Designing a minibinder against a bacterial ferredoxin

The difficulty with this site is its mixed chemistry. Aromatic rings sit among arginines and glutamates on a surface assembled from helices, strands and loops, so a binder has to cover greasy patches while accommodating charges of both signs. The target is a ferredoxin from Pseudomonadota, possibly one domain of a larger protein, and the binder is a helical miniprotein of 64 residues.

Target sequence: MAVLSEVKMQSNPPTLITDGAGVEALCQSCGVCCSTFRISFYWGETTAAEGGFVPVELTEQMNLYRSCMKGSSQSKPRCIALAGNLGESVTCTVYENRPSPCREYDVFDAQGELNPRCNQARAKHGFEPLNVRFVPKTTA

Starting binder: QKYPFEEIFREEFQAKLKEASDKLGEEGMEEVYRKMRKFFENGHSSFALHEAFDYLIEVVERYR

In silico complex, binder last:
């Protein structure tokens, strides 16, 4: 108990993230969710459907209703749209046209705490936890 | 930006739940809900939500 408490109470202050650009930069230094989770969504989000925007050629159909990003539905997943080196520098080659799971992933909760899935995924890939908080700029 | 597929997803999820409930009944749905909840045991995320829906589709297709 005491040993775990001491480790958990490291004195390093968190890095403060203050806006969407900061969140994007944080995720570009990481990339592990794009190499951890199956990225599945309604097939109508693809360019195979009117109003869809995910490039259909980067997806595969899972069933009558659902598609997934190529590379994300396998034992060692890595989304086909992920470029770069995990834990260092990555980009999503279709960032503006991301499917809903990626677009809707809340990196920080309403209290500014990092989604625990981020550090859980990082640990699975052998990376140090992110020590960050979201604190929006106070000017309205 | 208003994302147009949130409403479609919600409607499809509820429709699949009803379809599963109609096929399995109240007792059968207890196990379905239990397994869907396992996708969230490491916290809420959009990925977990979509995994739960994929599981629900599999359940319904098994009992066609």
């Amino acid at each position: 108990m005491a040993v775990l408490s001491e480790v958990k109470m490291q004195s390093n202050p968190p890095t403060l993230i203050t806006d969407g650009a900061g969140v994007e930069a944080l995720c570009q230094s990481c990339g592990v969710c794009c190499s951890t989770f199956r990225i599945s969504f309604y097939w109508g989000e693809t360019t195979a459907a009117e109003g869809g925007f995910v490039p259909v050629e980067l997806t595969e159909q899972m069933n009558l209703y659902r598609s997934c990003m190529k590379g994300s539905s396998q034992s060692k997943p890595r989304c086909i749209a992920l470029a770069g080196n995990l834990g260092e520098s990555v980009t999503c080659t279709v960032y503006e046209n991301r499917p809903s799971p990626c677009r809707e992933y809340d990196v920080f909760d309403a209290q500014g705490e990092l989604n625990p899935r981020c550090n859980q995924a990082r640990a699975k890939h052998g990376f140090e936890p992110l020590n960050v908080r979201f604190v929006p700029k106070t000017t309205a | 930006q208003k994302y147009p597929f949130e409403e479609i997803f919600r409607e499809e999820f509820q429709a699949k739940l009803k379809e599963a409930s109609d096929k399995l009944g109240e007792e059968g749905m207890e196990e379905v809900y239990r397994k869907m909840r396992k996708f969230f045991e490491n916290g809420h995320s959009s990925f977990a939500l979509h995994e739960a829906f994929d599981y629900l589709i599999e359940v319904v297709e098994r009992y066609r």

All the structures and binding changes described here are computational predictions, not experimental observations.

In the starting model, the binder's third helix lies across the site, with Phe47 against target Phe37, Pro101, Cys102 and Tyr105, and Asp54 paired with target Arg38 and Arg66. The loop before that helix runs past target Arg117, while the binder's N-terminal end rests near target Tyr42 and Glu104. Each variant is made from the working design, meaning the best so far, and compared with it.

Judged against the starting binder, p.Glu6Arg confers improved predicted binding. Binder Glu6, in the first helix, presses against target Glu104, bringing like charges together. Arginine forms a salt bridge with that same glutamate, so the likely explanation is that a repulsion has become an attraction. The substitution enters the working design.

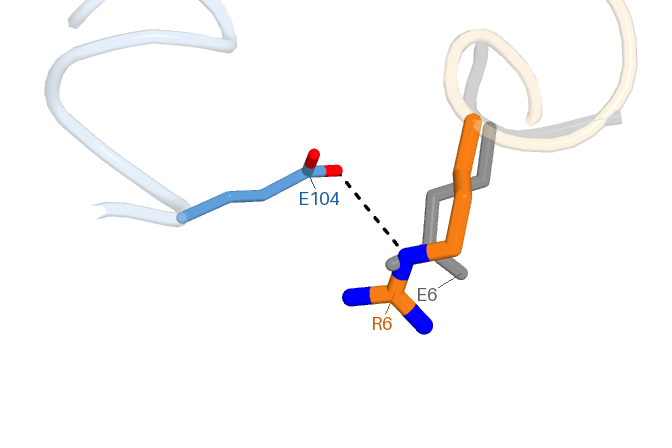
The p.Glu6Arg substitution beside target Glu104, with the old side chain gray, the new one orange and the target's residues blue. Throughout, dashed lines are the polar contacts of just the one model drawn; the description keeps to bonds found in a majority of the models.

With p.Asn42Thr and p.Phe47Met, the binder appears in the model to bind less tightly. Binder Asn42, at the end of the second helix, had leaned on target Gln120, and Phe47 had occupied the patch around target Phe37 and Pro101. The variant cannot be placed reliably, so its new contacts are unknown. Methionine may be a poor stand-in for a flat ring there, but the threonine could also be responsible. Neither is kept.

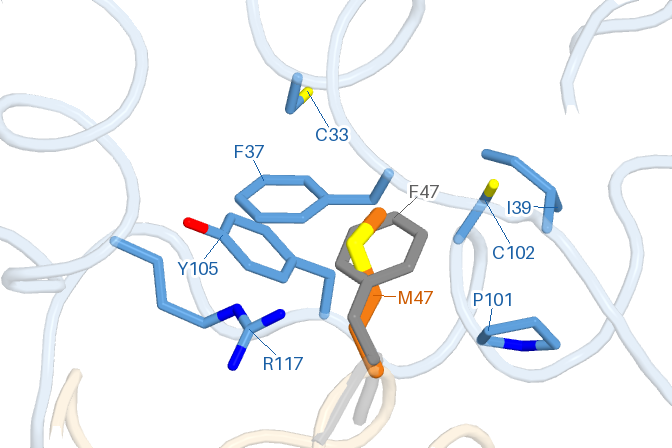
The p.Phe47Met substitution, with target Phe37, Ile39, Pro101, Cys102 and Tyr105 among the residues drawn.

When p.His44Pro is applied, predicted binding stays about the same. In the binder's loop, the backbone hydrogen bond from position 44 to target Asn115 gives way to one with Arg117, while neighboring binder Ser45 loses its packing on target Tyr105 and its hydrogen bond to Arg117. This looks like an even trade, and the working design keeps histidine.

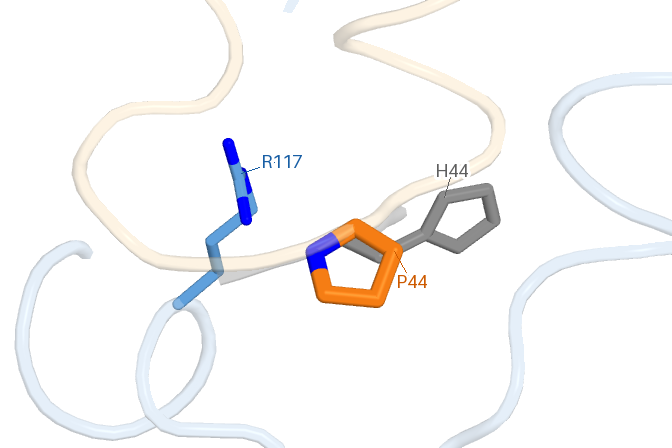
The p.His44Pro substitution beside target Arg117.

The combination of p.Tyr3Phe, p.Ser45Glu and p.Ser46Ala confers greatly diminished predicted binding. Each removes a hydroxyl from a residue engaged in hydrogen bonding: binder Tyr3 with target Glu45 and the Ser100 backbone, binder Ser45 with target Arg117, and binder Ser46 with the backbone of target Pro101 and Tyr105. Losing these polar anchors together is a plausible cause, though the variant has no dependable placement and the blame cannot be divided. All are dropped.

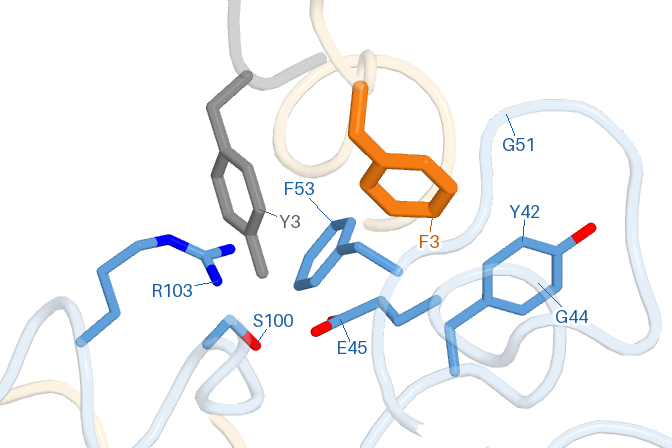
The p.Tyr3Phe substitution, with target Glu45, Phe53, Ser100 and Arg103 among the surrounding residues.

With p.Tyr3Phe and p.Phe47Leu, the binder is predicted to bind far less tightly, and again the model settles on no clear arrangement. Binder position 3 keeps its ring but lacks the hydroxyl, while position 47 stays hydrophobic but offers less flat surface to target Phe37 and Pro101. Either could matter, and the working design retains both original residues.

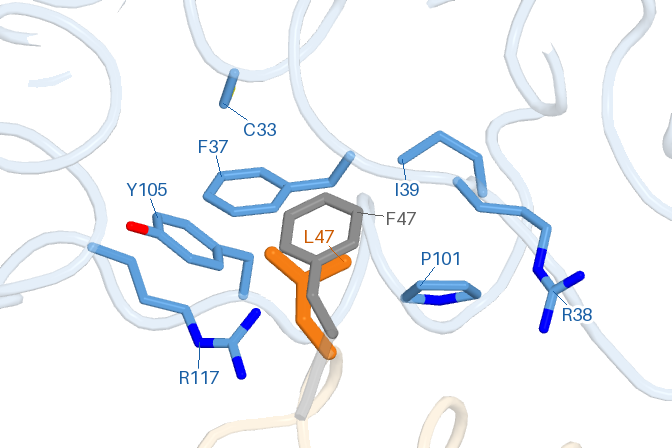
The p.Phe47Leu substitution near target Phe37, Ile39, Pro101 and Tyr105.

When p.Gly43Leu is applied, the hold on the target should weaken sharply. Binder Gly43, in the loop between the second and third helices, only grazes target Pro116 and Arg117, so there is little direct contact to lose. With leucine, the model finds no convincing way to seat the binder. Its branched side chain may be awkward to fit at this turn, but the contacts cannot establish that. Glycine stays.

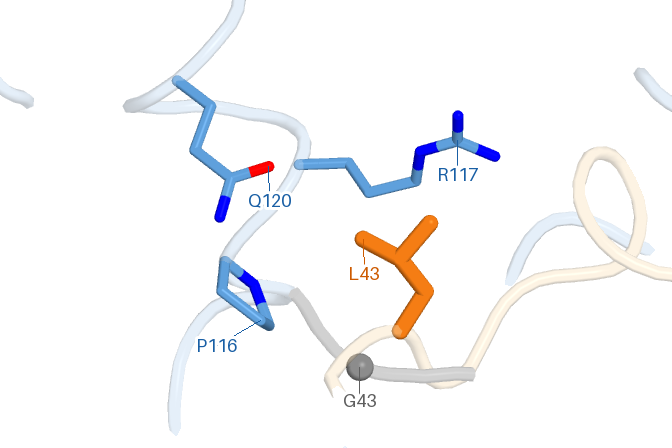
The p.Gly43Leu substitution beside target Pro116, Arg117 and Gln120.

Relative to the working design, p.Phe5Pro confers diminished predicted binding. Binder Phe5, early in the first helix, spreads over target Tyr42, Gly44 and Glu45, whereas proline reaches only Glu45. Binder Tyr3 also slips off target Arg103. A new contact between binder His50 and target Phe41 evidently does not compensate, which suggests that the broad ring is useful here. Phe5 remains.

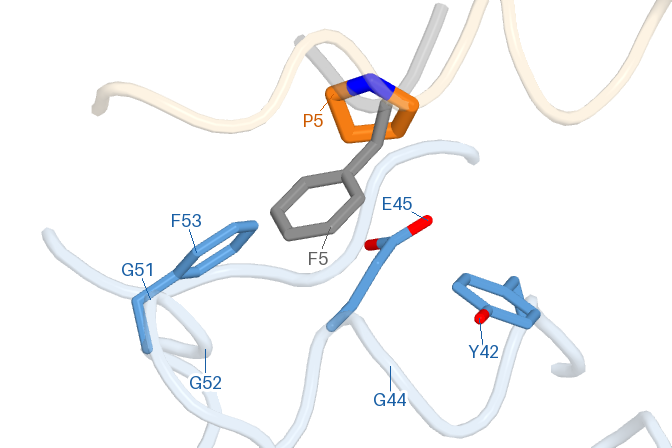
The p.Phe5Pro substitution, with target Tyr42, Gly44, Glu45 and Phe53 among the residues drawn.

With p.Gly43Met, the binder appears to bind much more tightly in the model. Where glycine offered almost nothing, methionine reaches target Phe37, and binder His44 now meets that ring too. The nearby contacts reorganize: the backbones of binder Phe40 and Glu41 take over from Phe39 in hydrogen bonding to target Arg117, while binder Asn42 leaves target Gln120 and binder Ser45 leaves target Tyr105. Since leucine fared so differently, hydrophobicity alone cannot be the reason. Methionine's longer, unbranched chain probably reaches the ring in a way the loop can accommodate. It joins the working design.

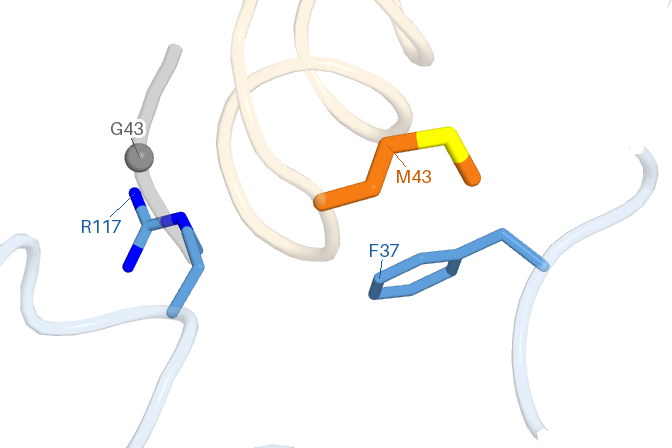
The p.Gly43Met substitution with target Phe37 and Arg117, the old binder laid onto the new pose.

When p.Phe40Met and p.His44Pro are applied, predicted binding strengthens. Binder position 40, in the second helix, keeps its backbone hydrogen bond to target Arg117. Pro44 sits against target Phe37, Tyr105 and Arg117, giving up histidine's contacts with Asn115 and Cys118 and its hydrogen bond to Tyr105. Binder Phe47 also gains target Ile39. Proline may steady the rearranged loop, but it was neutral earlier and Met40 arrives with it, so the credit belongs to the pair. Both are carried forward.

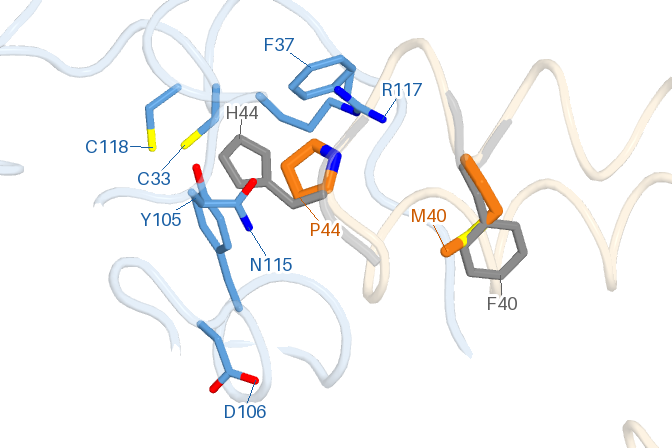
The p.His44Pro and p.Phe40Met substitutions, with target Phe37, Tyr105, Asn115 and Arg117 among the residues drawn.

Against the working design, p.Met43Gly, p.Pro44Gly and p.Phe47Ile together confer greatly diminished predicted binding. The glycines abandon target Phe37 and merely brush Pro116 and Asn115, while binder Ile47 misses target Ile39 and Cys102. Binder Met40 and Glu41 lose their backbone bonds to the target, although binder Phe39 regains target Arg117 and binder Ser45 and Ser46 return to target Tyr105. A floppier loop and thinner hydrophobic cover probably both contribute. None is kept.

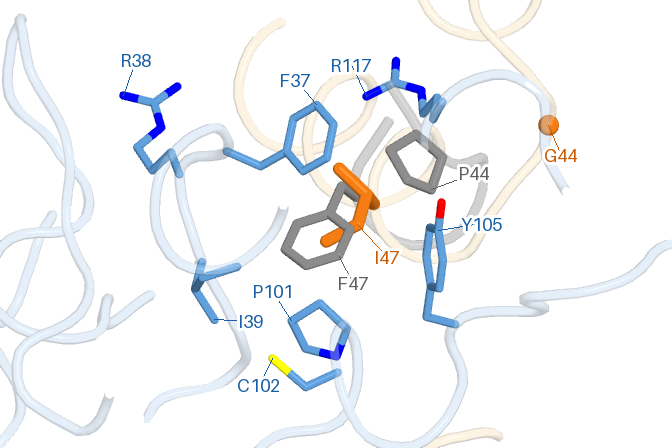
The p.Phe47Ile and p.Pro44Gly substitutions near target Phe37, Ile39, Pro101, Tyr105 and Arg117.

With p.Met43Gln and p.Asp54Arg, the binder is expected to bind far less tightly. Binder Asp54 had formed salt bridges with target Arg38 and Arg66 and a hydrogen bond with target Ser40, so arginine would bring positive charge into an already positive spot. Glutamine, meanwhile, offers target Phe37 a polar amide in place of methionine's greasy tip. Both are reasonable suspects, but the modelled complex is too uncertain to inspect. The working design is unchanged.

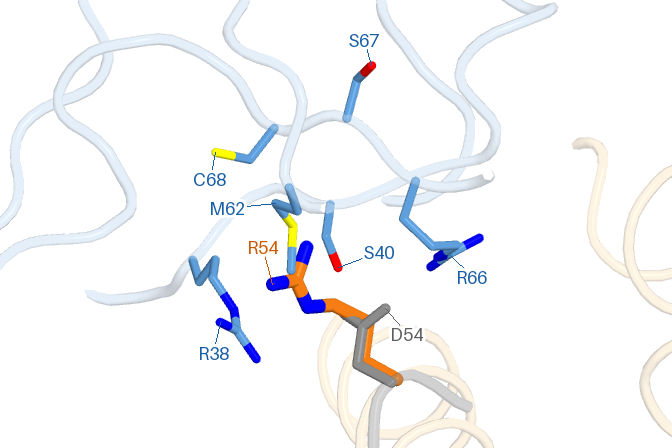
The p.Asp54Arg substitution near target Arg38, Ser40 and Arg66, the variant laid onto the earlier design's pose.

When p.Tyr3Phe and p.Met43Leu are applied, contact with the target should weaken. Binder Tyr3 had hydrogen bonded to target Glu45 and Ser100 and rested on target Phe53 and Arg103, whereas phenylalanine touches only target Gly51. Binder Leu43 still meets target Phe37 and adds a backbone bond to Arg117. Binder His50 gains a bond to target Ser100, and binder Glu41 loses its bond to target Gln120. The visible loss is mostly at position 3, but that does not clear the leucine. Both are discarded.

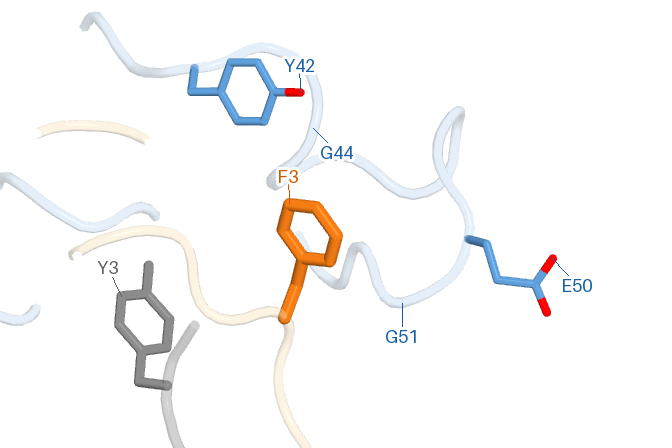
The p.Tyr3Phe substitution with target Tyr42, Gly44, Glu50 and Gly51, the old binder laid onto the new pose.

Compared with the working design, p.Glu12Gln, p.Lys16Phe and p.His50Gln confer improved predicted binding. Binder Glu12 and Lys16, in the first helix, had no persistent partners in that design. Now Gln12 lies against target Tyr42, as does binder Ile8, and Phe16 meets target Tyr65. In the third helix, Gln50 stays against target Ser40 and Pro101 and still bonds to Arg66, exchanging histidine's bond to the Ser40 backbone for a backbone-mediated one with Arg66. Binder Met43 gains a backbone bond to target Arg117, while binder Tyr3 loses a bond to target Ser100. Covering the target's tyrosines may help, though no substitution is tested alone. All enter the working design.

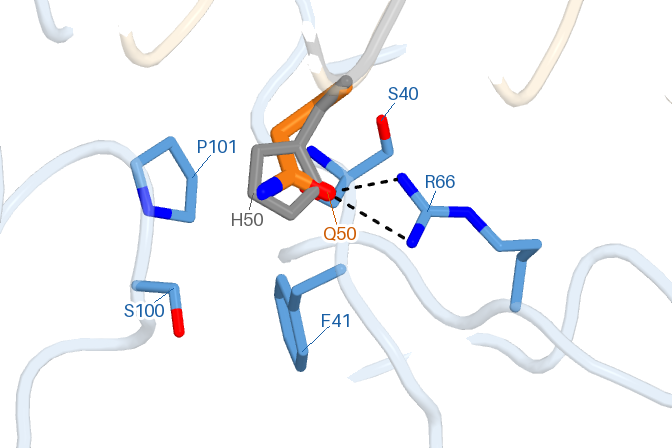
The p.His50Gln substitution with target Ser40, Phe41, Arg66, Ser100 and Pro101.

With p.Tyr3Ala and p.Ser46Lys, the binder appears to bind much less tightly, and the model cannot position it with any assurance. Alanine removes the ring that lay on target Phe53. Binder Ser46 had tucked against target Pro101 and Glu104, bonding to the Pro101 backbone, and lysine may be too long for that space despite the nearby negative charge. Neither is adopted.

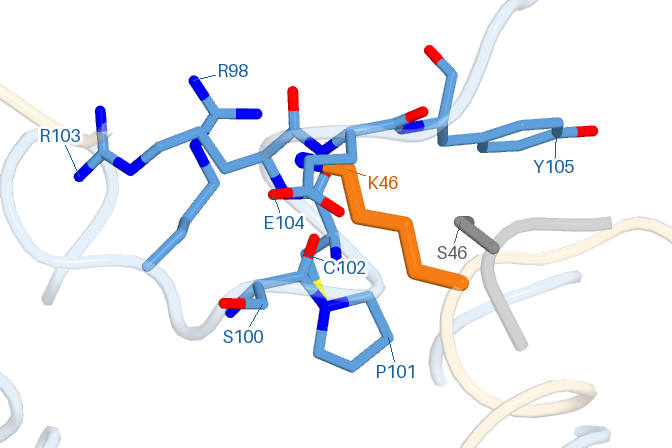
The p.Ser46Lys substitution near target Pro101, Glu104 and Tyr105, the variant laid onto the earlier design's pose.

When p.Met43Leu is applied alone, predicted binding weakens sharply. Binder position 43 keeps its backbone bond to target Arg117 but loses Phe37. Leucine did reach that ring alongside p.Tyr3Phe, so the contact is possible, yet every variant containing Leu43 has scored below its parent. A poorer fit of the branched side chain is the simplest reading. Methionine stays.

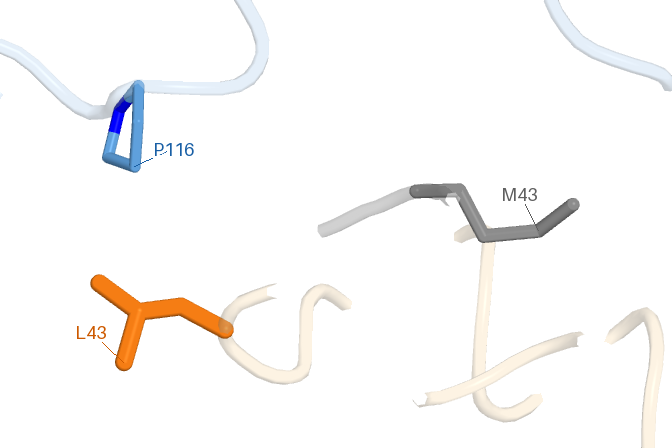
The p.Met43Leu substitution beside target Pro116, the old binder laid onto the new pose.

Judged against the working design, p.Lys23Leu and p.Phe53Leu confer improved predicted binding. Binder position 23, in the first helix, has no lasting target contact before or after, and binder Leu53 rests on target Arg66 as phenylalanine did. Elsewhere, binder Tyr3 gains target Glu104 and binder Gln12 leaves target Tyr42. These small shifts do not explain the improvement. Both substitutions are kept.

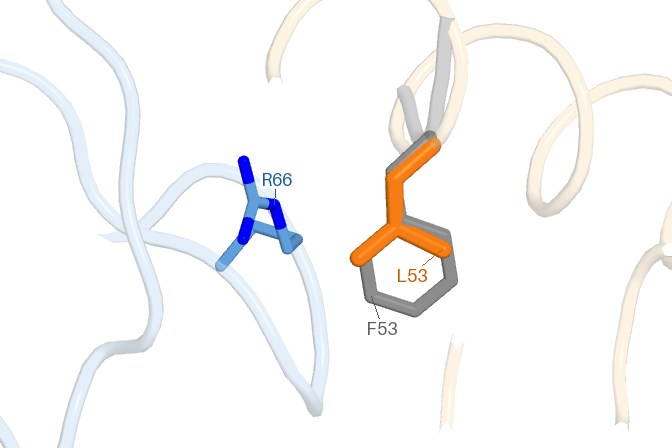
The p.Phe53Leu substitution beside target Arg66.

That variant is the best of the run, with a confidently modelled interface and far better predicted binding than the start. It carries p.Glu6Arg, p.Glu12Gln, p.Lys16Phe, p.Lys23Leu, p.Phe40Met, p.Gly43Met, p.His44Pro, p.His50Gln and p.Phe53Leu.

Final binder: QKYPFREIFREQFQAFLKEASDLLGEEGMEEVYRKMRKFMENMPSSFALQEALDYLIEVVERYR

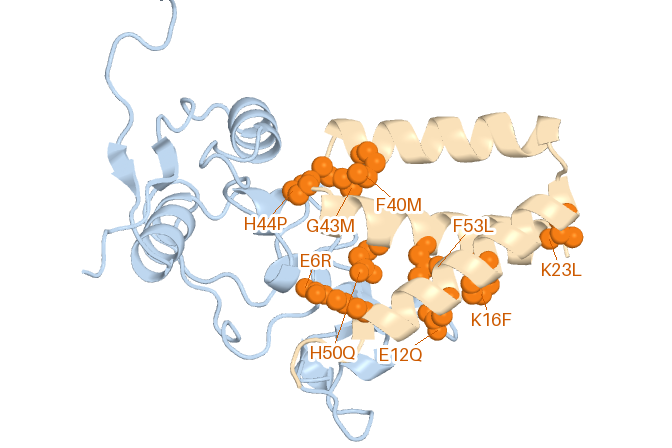
The whole final complex, with the target pale blue, the binder pale orange and the side chains that differ from the start as orange spheres.

The predictions favor a binder that covers target Phe37 and its neighbors with a flexible hydrophobic side chain at position 43, methionine being the clearest case, alongside Pro44 and an aromatic Phe47, while the nearby backbone bonds to target Arg117. They favor complementary charge, with binder Arg6 facing target Glu104 and binder Asp54 between target Arg38 and Arg66. They also favor a broad ring at binder position 5 over target Tyr42, tyrosine at 3 and a small hydrogen bonding residue at 46, with Phe16 and Gln50 supported as part of a group. The evidence is most direct at positions 5, 6 and 43, since the other preferences rest on combined substitutions. The models argue for avoiding an acid at 6, proline at 5 and leucine or glycine at 43, and more tentatively for avoiding positive charge at 54, a nonaromatic residue at 47 and the loss of the hydroxyls at 3 and 46.